Substitutions in a minibinder against a bacterial BrnT family toxin

The target was a bacterial BrnT family toxin: MEIEWDNAKRTTTLEQRGLDFADVALIDWDVALTIEDSRNSYGETRFVTLAPIHNRLCVIAWCYRGDNLRVISLRKANKREQLLYGKS

The starting minibinder was: QNQYKGGREVMTFEELYNFIQSMGEPLKDFVRKEFKEKGIPITDEAVAAQAEVMKMKMFNYFFDYNQ

The predicted pose of the binder on its target:
């Protein structure tokens, strides 16, 4: 499985948040919490994953594109999401 | 059933909702800590009301892809 993204969104996220979409490749999926967004709001199934990246809990929105994982957004988890992850 | 190699099972929308609802006391404990830090008086009613607000924010914010 390869990882892809929109290059403009990668640049913006890095500039505004200091987070790089490319670092999604570092996720250990064995400890990730993933939730399916079954609302189909965008004509596709999307997922939201809580996982550590560089020892910081992050929230990754993504979808499948063929065999690839397409990163939609990446941000730090807030305190409530950290609580959710710790209790899961 | 795993949808990912070596990964945790994917949680459904309903499972997330139910899990958040079950976080009553841990979430209230979090609210009490915040009230203490901000100097807000701690009462059971205020804590419960804020915890319910936080459940809704947690659910909605989690799926806000523009954050």

All structures and changes in binding described here were predicted by computer, not measured in the lab.

The first candidate carried F63G and Y65F, and its complex with the target was predicted to be less tight than that of the starting design, the initial template. Binder F63 had lain against target I35, D37, R39 and V48, while binder Y65 had hydrogen-bonded to target D37. The candidate could not be placed reliably, so its contacts were unknown. Losing the ring, the hydroxyl or both may have been responsible, and the template was kept.

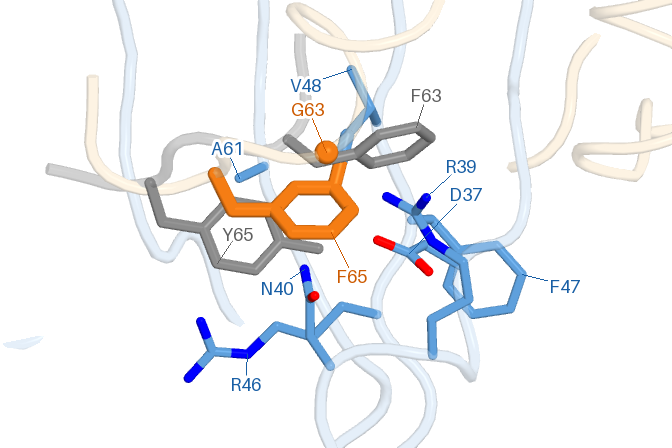
F63G and Y65F are shown with target D37, R39, R46 and V48, with old side chains gray, new ones orange and target residues blue. Only one of the repeated predictions is pictured each time, with dashes for its possible hydrogen bonds; some don't hold up in repeat predictions, and the text doesn't count them.

The binder was next altered by Y61D, and its predicted grip tightened greatly. In the second helix, the tyrosine had rested on target R75 and made a backbone hydrogen bond to it. Aspartate instead formed a salt bridge with target R80 and a hydrogen bond to target N78, which apparently outweighed the like charge of nearby target E81. This candidate became the template.

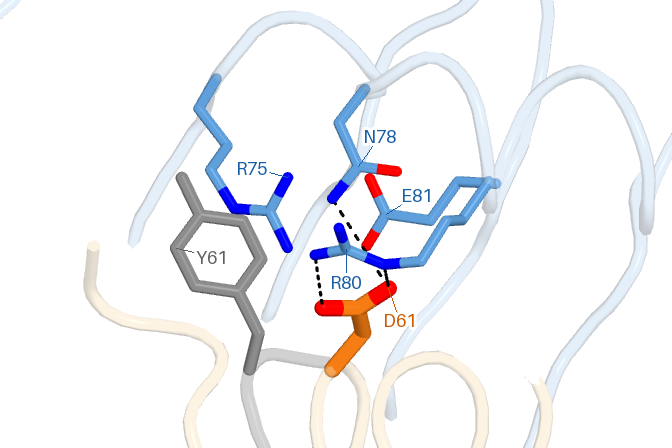
Y61D is shown with target R75, N78, R80 and E81.

With F13R and M58I engineered into this binder, the target was expected to find it an essentially unchanged partner. In the first helix, arginine traded the phenylalanine's contact with target I35 for a salt bridge to target D37, but sat near positive target R39, so attraction and repulsion may have cancelled. Binder I58 kept the methionine's contact with target R80 but no longer reached L83 or L84. Neither substitution was retained.

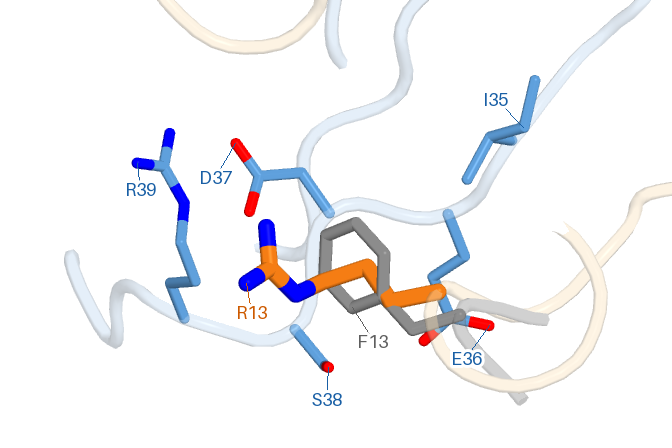
F13R is shown with target I35, D37 and R39.

Per the model, Q3V with V10Q probably impaired recognition of the target severely. Binder V3 leaned on target W29, which the glutamine had only grazed. In the second strand, however, binder V10 had fitted against target T34, I35, E36 and F47, and glutamine kept only T34. A polar amide likely suited this partly hydrophobic site poorly, although it was not tested alone. The template stood.

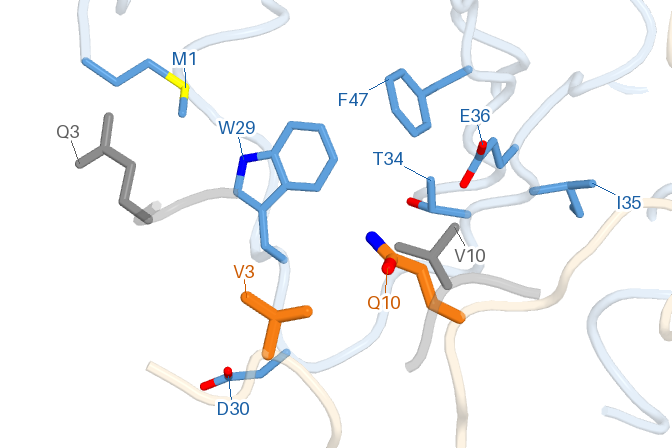
Q3V and V10Q are shown with target W29, T34, I35 and F47.

The complex with the M54K and F63D candidate was modelled as less tight than the template's. Lysine brought a positive charge near target R80, which the methionine had scarcely touched. Aspartate formed a salt bridge with target R39 in place of the phenylalanine's packing and backbone hydrogen bond. Either the repulsion or the missing ring could explain the result, and both substitutions were dropped.

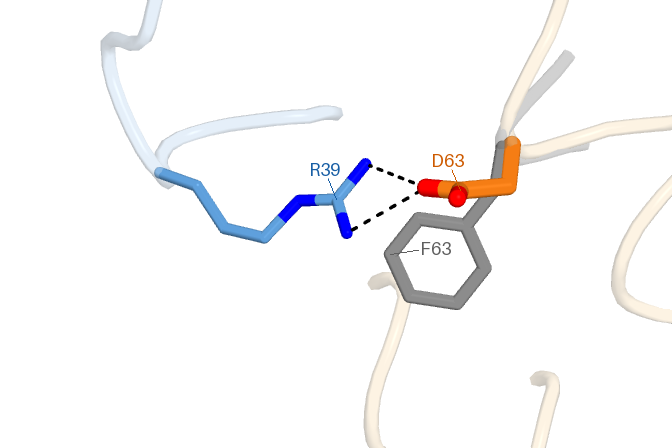
F63D is shown with target R39.

The binder was then altered by R8M and F62V, which tightened its predicted grip. In the second strand, arginine had touched target V31 and hydrogen-bonded to target S88. Methionine settled instead against target W29, T34 and W62, where the tryptophans plausibly favored a flexible, nonpolar chain. Binder V62 kept target I35 and V48 while giving up the ring's contacts with L50 and L84. The two effects could not be separated, and both substitutions entered the template.

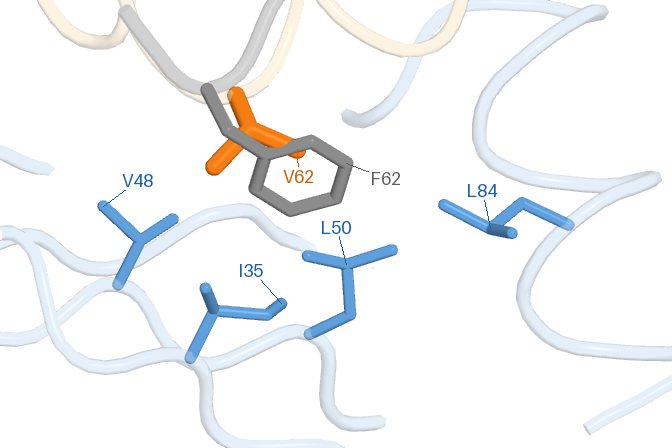
F62V is shown with target I35, V48, L50 and L84.

With V62Y introduced, the target was predicted to find the binder a far looser partner. Tyrosine added target L50 and L84 to the valine's I35 and V48, while binder D61 and Q67 lost contacts with target R75. Phenylalanine had reached the same hydrophobic residues, so the cost may have come from burying a hydroxyl or from bulk that displaced the binder's tail. Valine stayed.

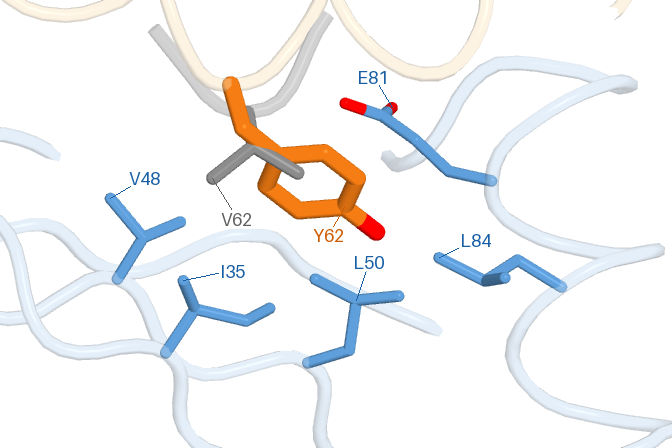
V62Y is shown with target I35, V48, L50, E81 and L84.

According to the model, K5I with M54T probably enhanced recognition. In the first strand, lysine had lain on target F47 and Y64, whereas isoleucine met target M1 and perhaps suited these nonpolar surroundings better. Threonine preserved the methionine's contact with target R80, without the charge that lysine had brought there earlier. Binder E37 also gained a salt bridge to target K79. The pair was carried forward, with the credit undivided.

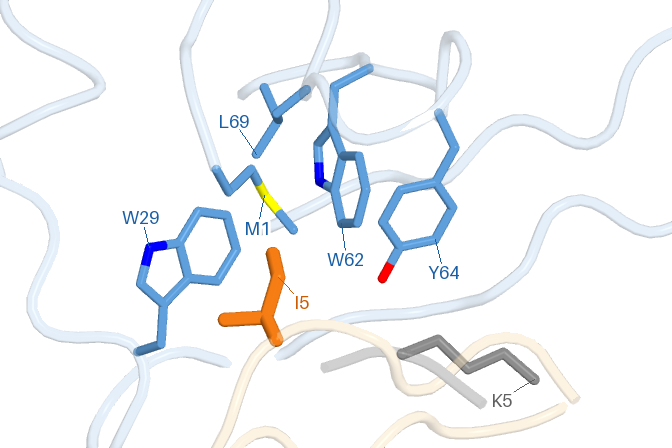
K5I is shown with target M1, W29, W62 and Y64, with the old binder laid onto the new pose.

The Y4L and D61H candidate was computed to form a less tight complex than the template. Binder Y4 had only brushed target M1, and leucine reached target Y64. Histidine kept the aspartate's hydrogen bonds to target R75 and N78 but lost the salt bridge to R80. Together with the Y61D result, this suggested that the negative charge mattered. The candidate was set aside.

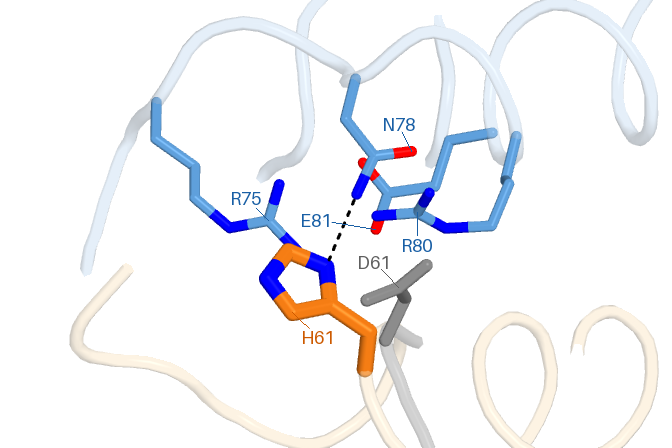
D61H is shown with target R75, N78, R80 and E81.

Altering the binder by F13R and V62I left its predicted grip about as it was. Where phenylalanine had packed, arginine again paired with target D37 beside the like charge of R39. Isoleucine extended the valine's reach to target L50 and L84, as tyrosine had, suggesting that a somewhat larger aliphatic chain was tolerated there. The template did not change.

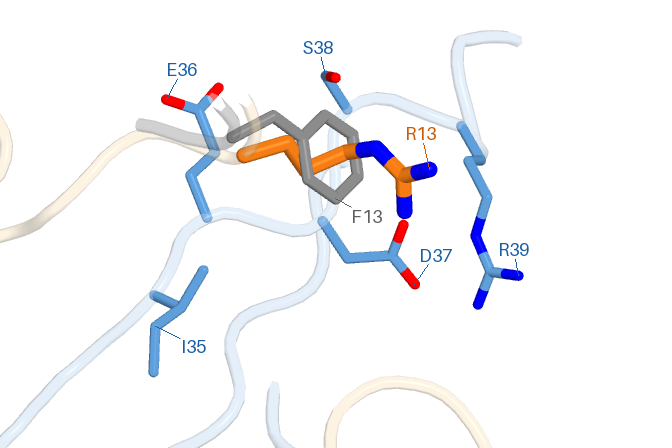
F13R is shown with target D37, S38 and R39.

Once E9F and E37P were built in, the target was expected to find the binder a looser partner. Binder position 9 hardly touched target T34 with either side chain. Proline removed the salt bridge from binder E37 to target K79, although binder E34 took it over. The contacts therefore explained little, and proline may instead have disturbed the first helix. Neither substitution was kept.

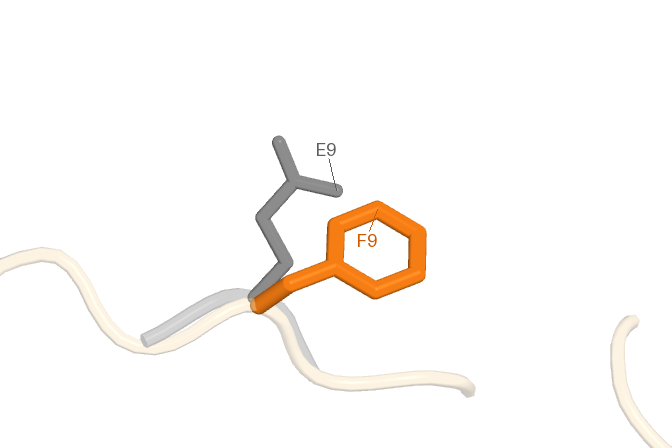
E9F is shown, with no target residue close enough to be drawn.

Per the model, F13R with N60D probably left recognition intact. Arginine kept the phenylalanine's contacts with target S38 and R39 but not D37, and binder position 60 had no stable target contact before or after. The salt bridge from binder E37 to target K79 vanished without evident cost, suggesting that it was dispensable. The template was retained.

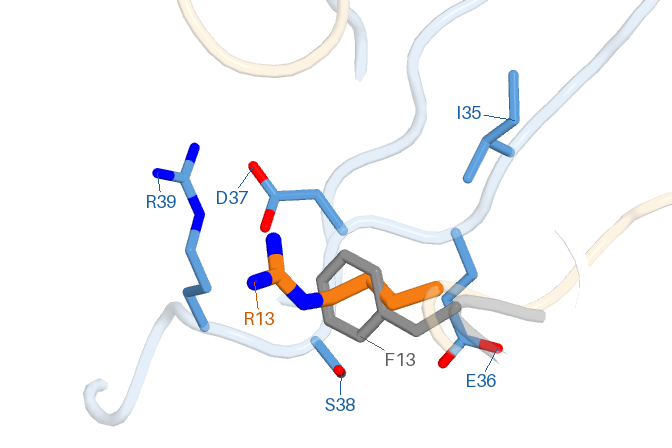
F13R is shown beside target D37, S38 and R39.

The complex with the Y4L and I5F candidate was predicted to be about as tight as the template's. Leucine again reached target Y64, and phenylalanine added target W29, W62 and L69 to the isoleucine's M1. Broader coverage by the first strand brought no evident benefit, so neither substitution was adopted.

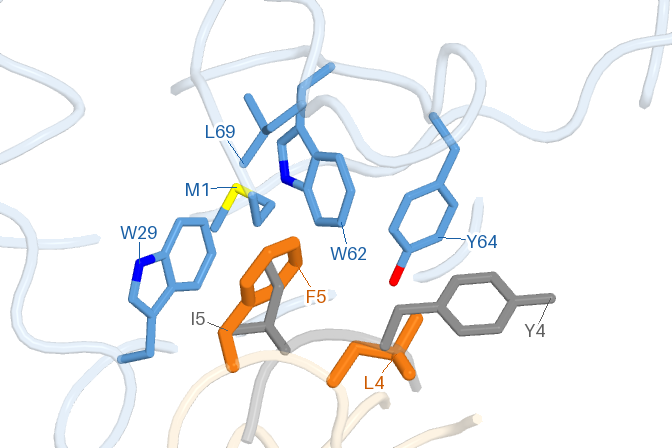
Y4L and I5F are shown with target M1, W29, W62, Y64 and L69.

The binder was altered by M8V and F13V, and its modelled grip stayed much the same. Binder V8 held target W29 but lost T34 and W62, while binder V13 held target R39 but lost D37 and S38. Both positions seemed to tolerate smaller nonpolar side chains. The template stood.

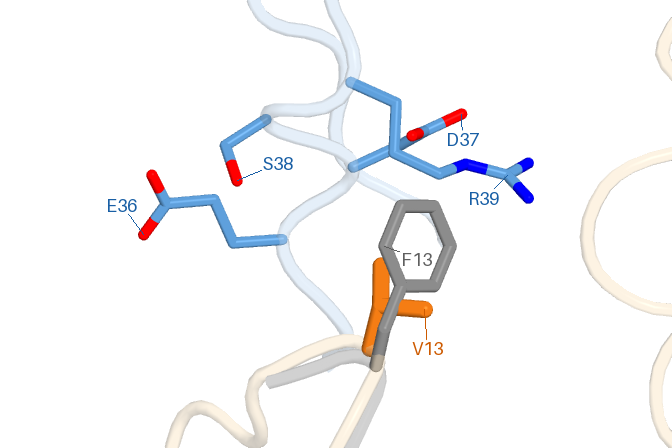
F13V is shown with target E36, D37, S38 and R39.

With M8I and F13R engineered in, the target was predicted to find the binder a largely unchanged partner. Isoleucine reproduced the methionine's contacts with target W29, T34 and W62, consistent with a site that accepted various hydrophobic shapes. Arginine lay along target S38 and R39 without the phenylalanine's contact to D37. The pair was not carried forward.

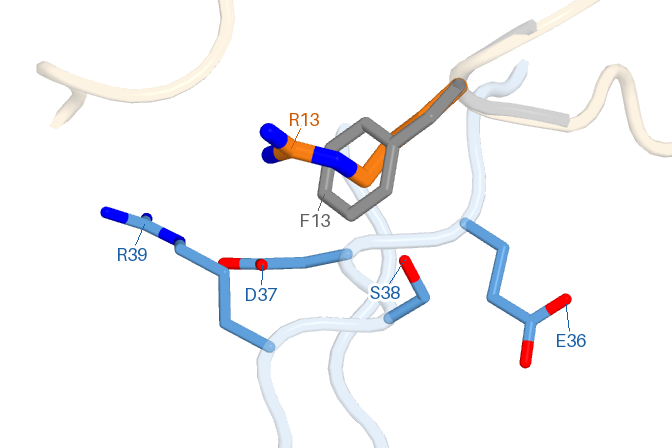
F13R is shown with target E36, D37, S38 and R39.

In the model, F13M with L27V probably enhanced recognition. Methionine covered target D37, S38 and R39 as phenylalanine had, and binder position 27 only skimmed target L83 either way. Binder M23 gained contact with target L84, so the first helix may have settled differently, but the contacts gave no clear explanation. Both substitutions were kept.

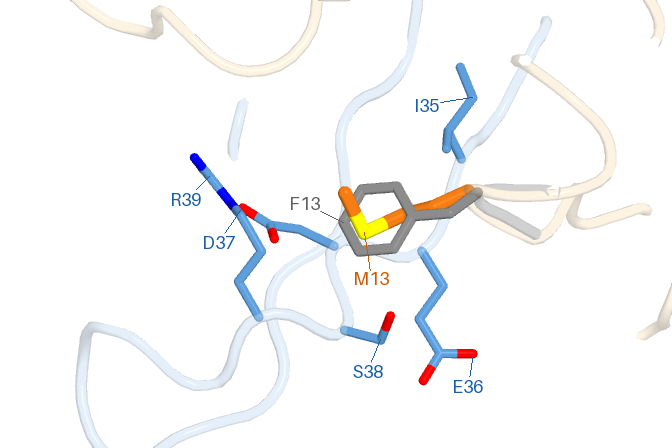
F13M is shown with target I35, D37, S38 and R39.

That candidate was the best overall, combining K5I, R8M, F13M, L27V, M54T, Y61D and F62V, and was predicted to bind far more tightly than the starting design: QNQYIGGMEVMTMEELYNFIQSMGEPVKDFVRKEFKEKGIPITDEAVAAQAEVTKMKMFNDVFDYNQ

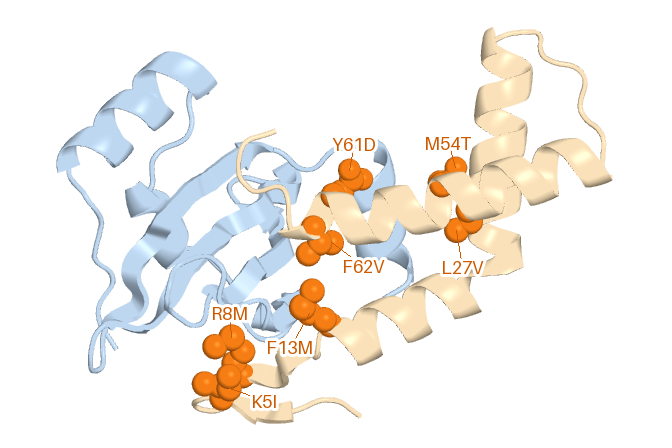
The whole final complex is shown with the target pale blue, the binder pale orange and side chains that differ from the start as orange spheres.

The predictions most clearly favored aspartate at binder position 61, facing target N78 and R80. Elsewhere they mostly favored nonpolar side chains, though the evidence came largely from paired substitutions: valine at binder position 10 against target I35 and F47, valine or isoleucine at 62 against target V48, and hydrophobic residues at 5 and 8 by the target's aromatic patch. Binder position 13 was permissive, with methionine in the best design. That design also kept binder F63 and Y65 near target D37, the backbone pairing of binder M11 with target T34 and E36, and binder L16, F19, M23, F30 and M58 around target L83 and L84. The predictions argued against tyrosine at binder position 62 and, less certainly, against glutamine at 10, a positive charge at 54, loss of the ring at 63 and proline within the first helix.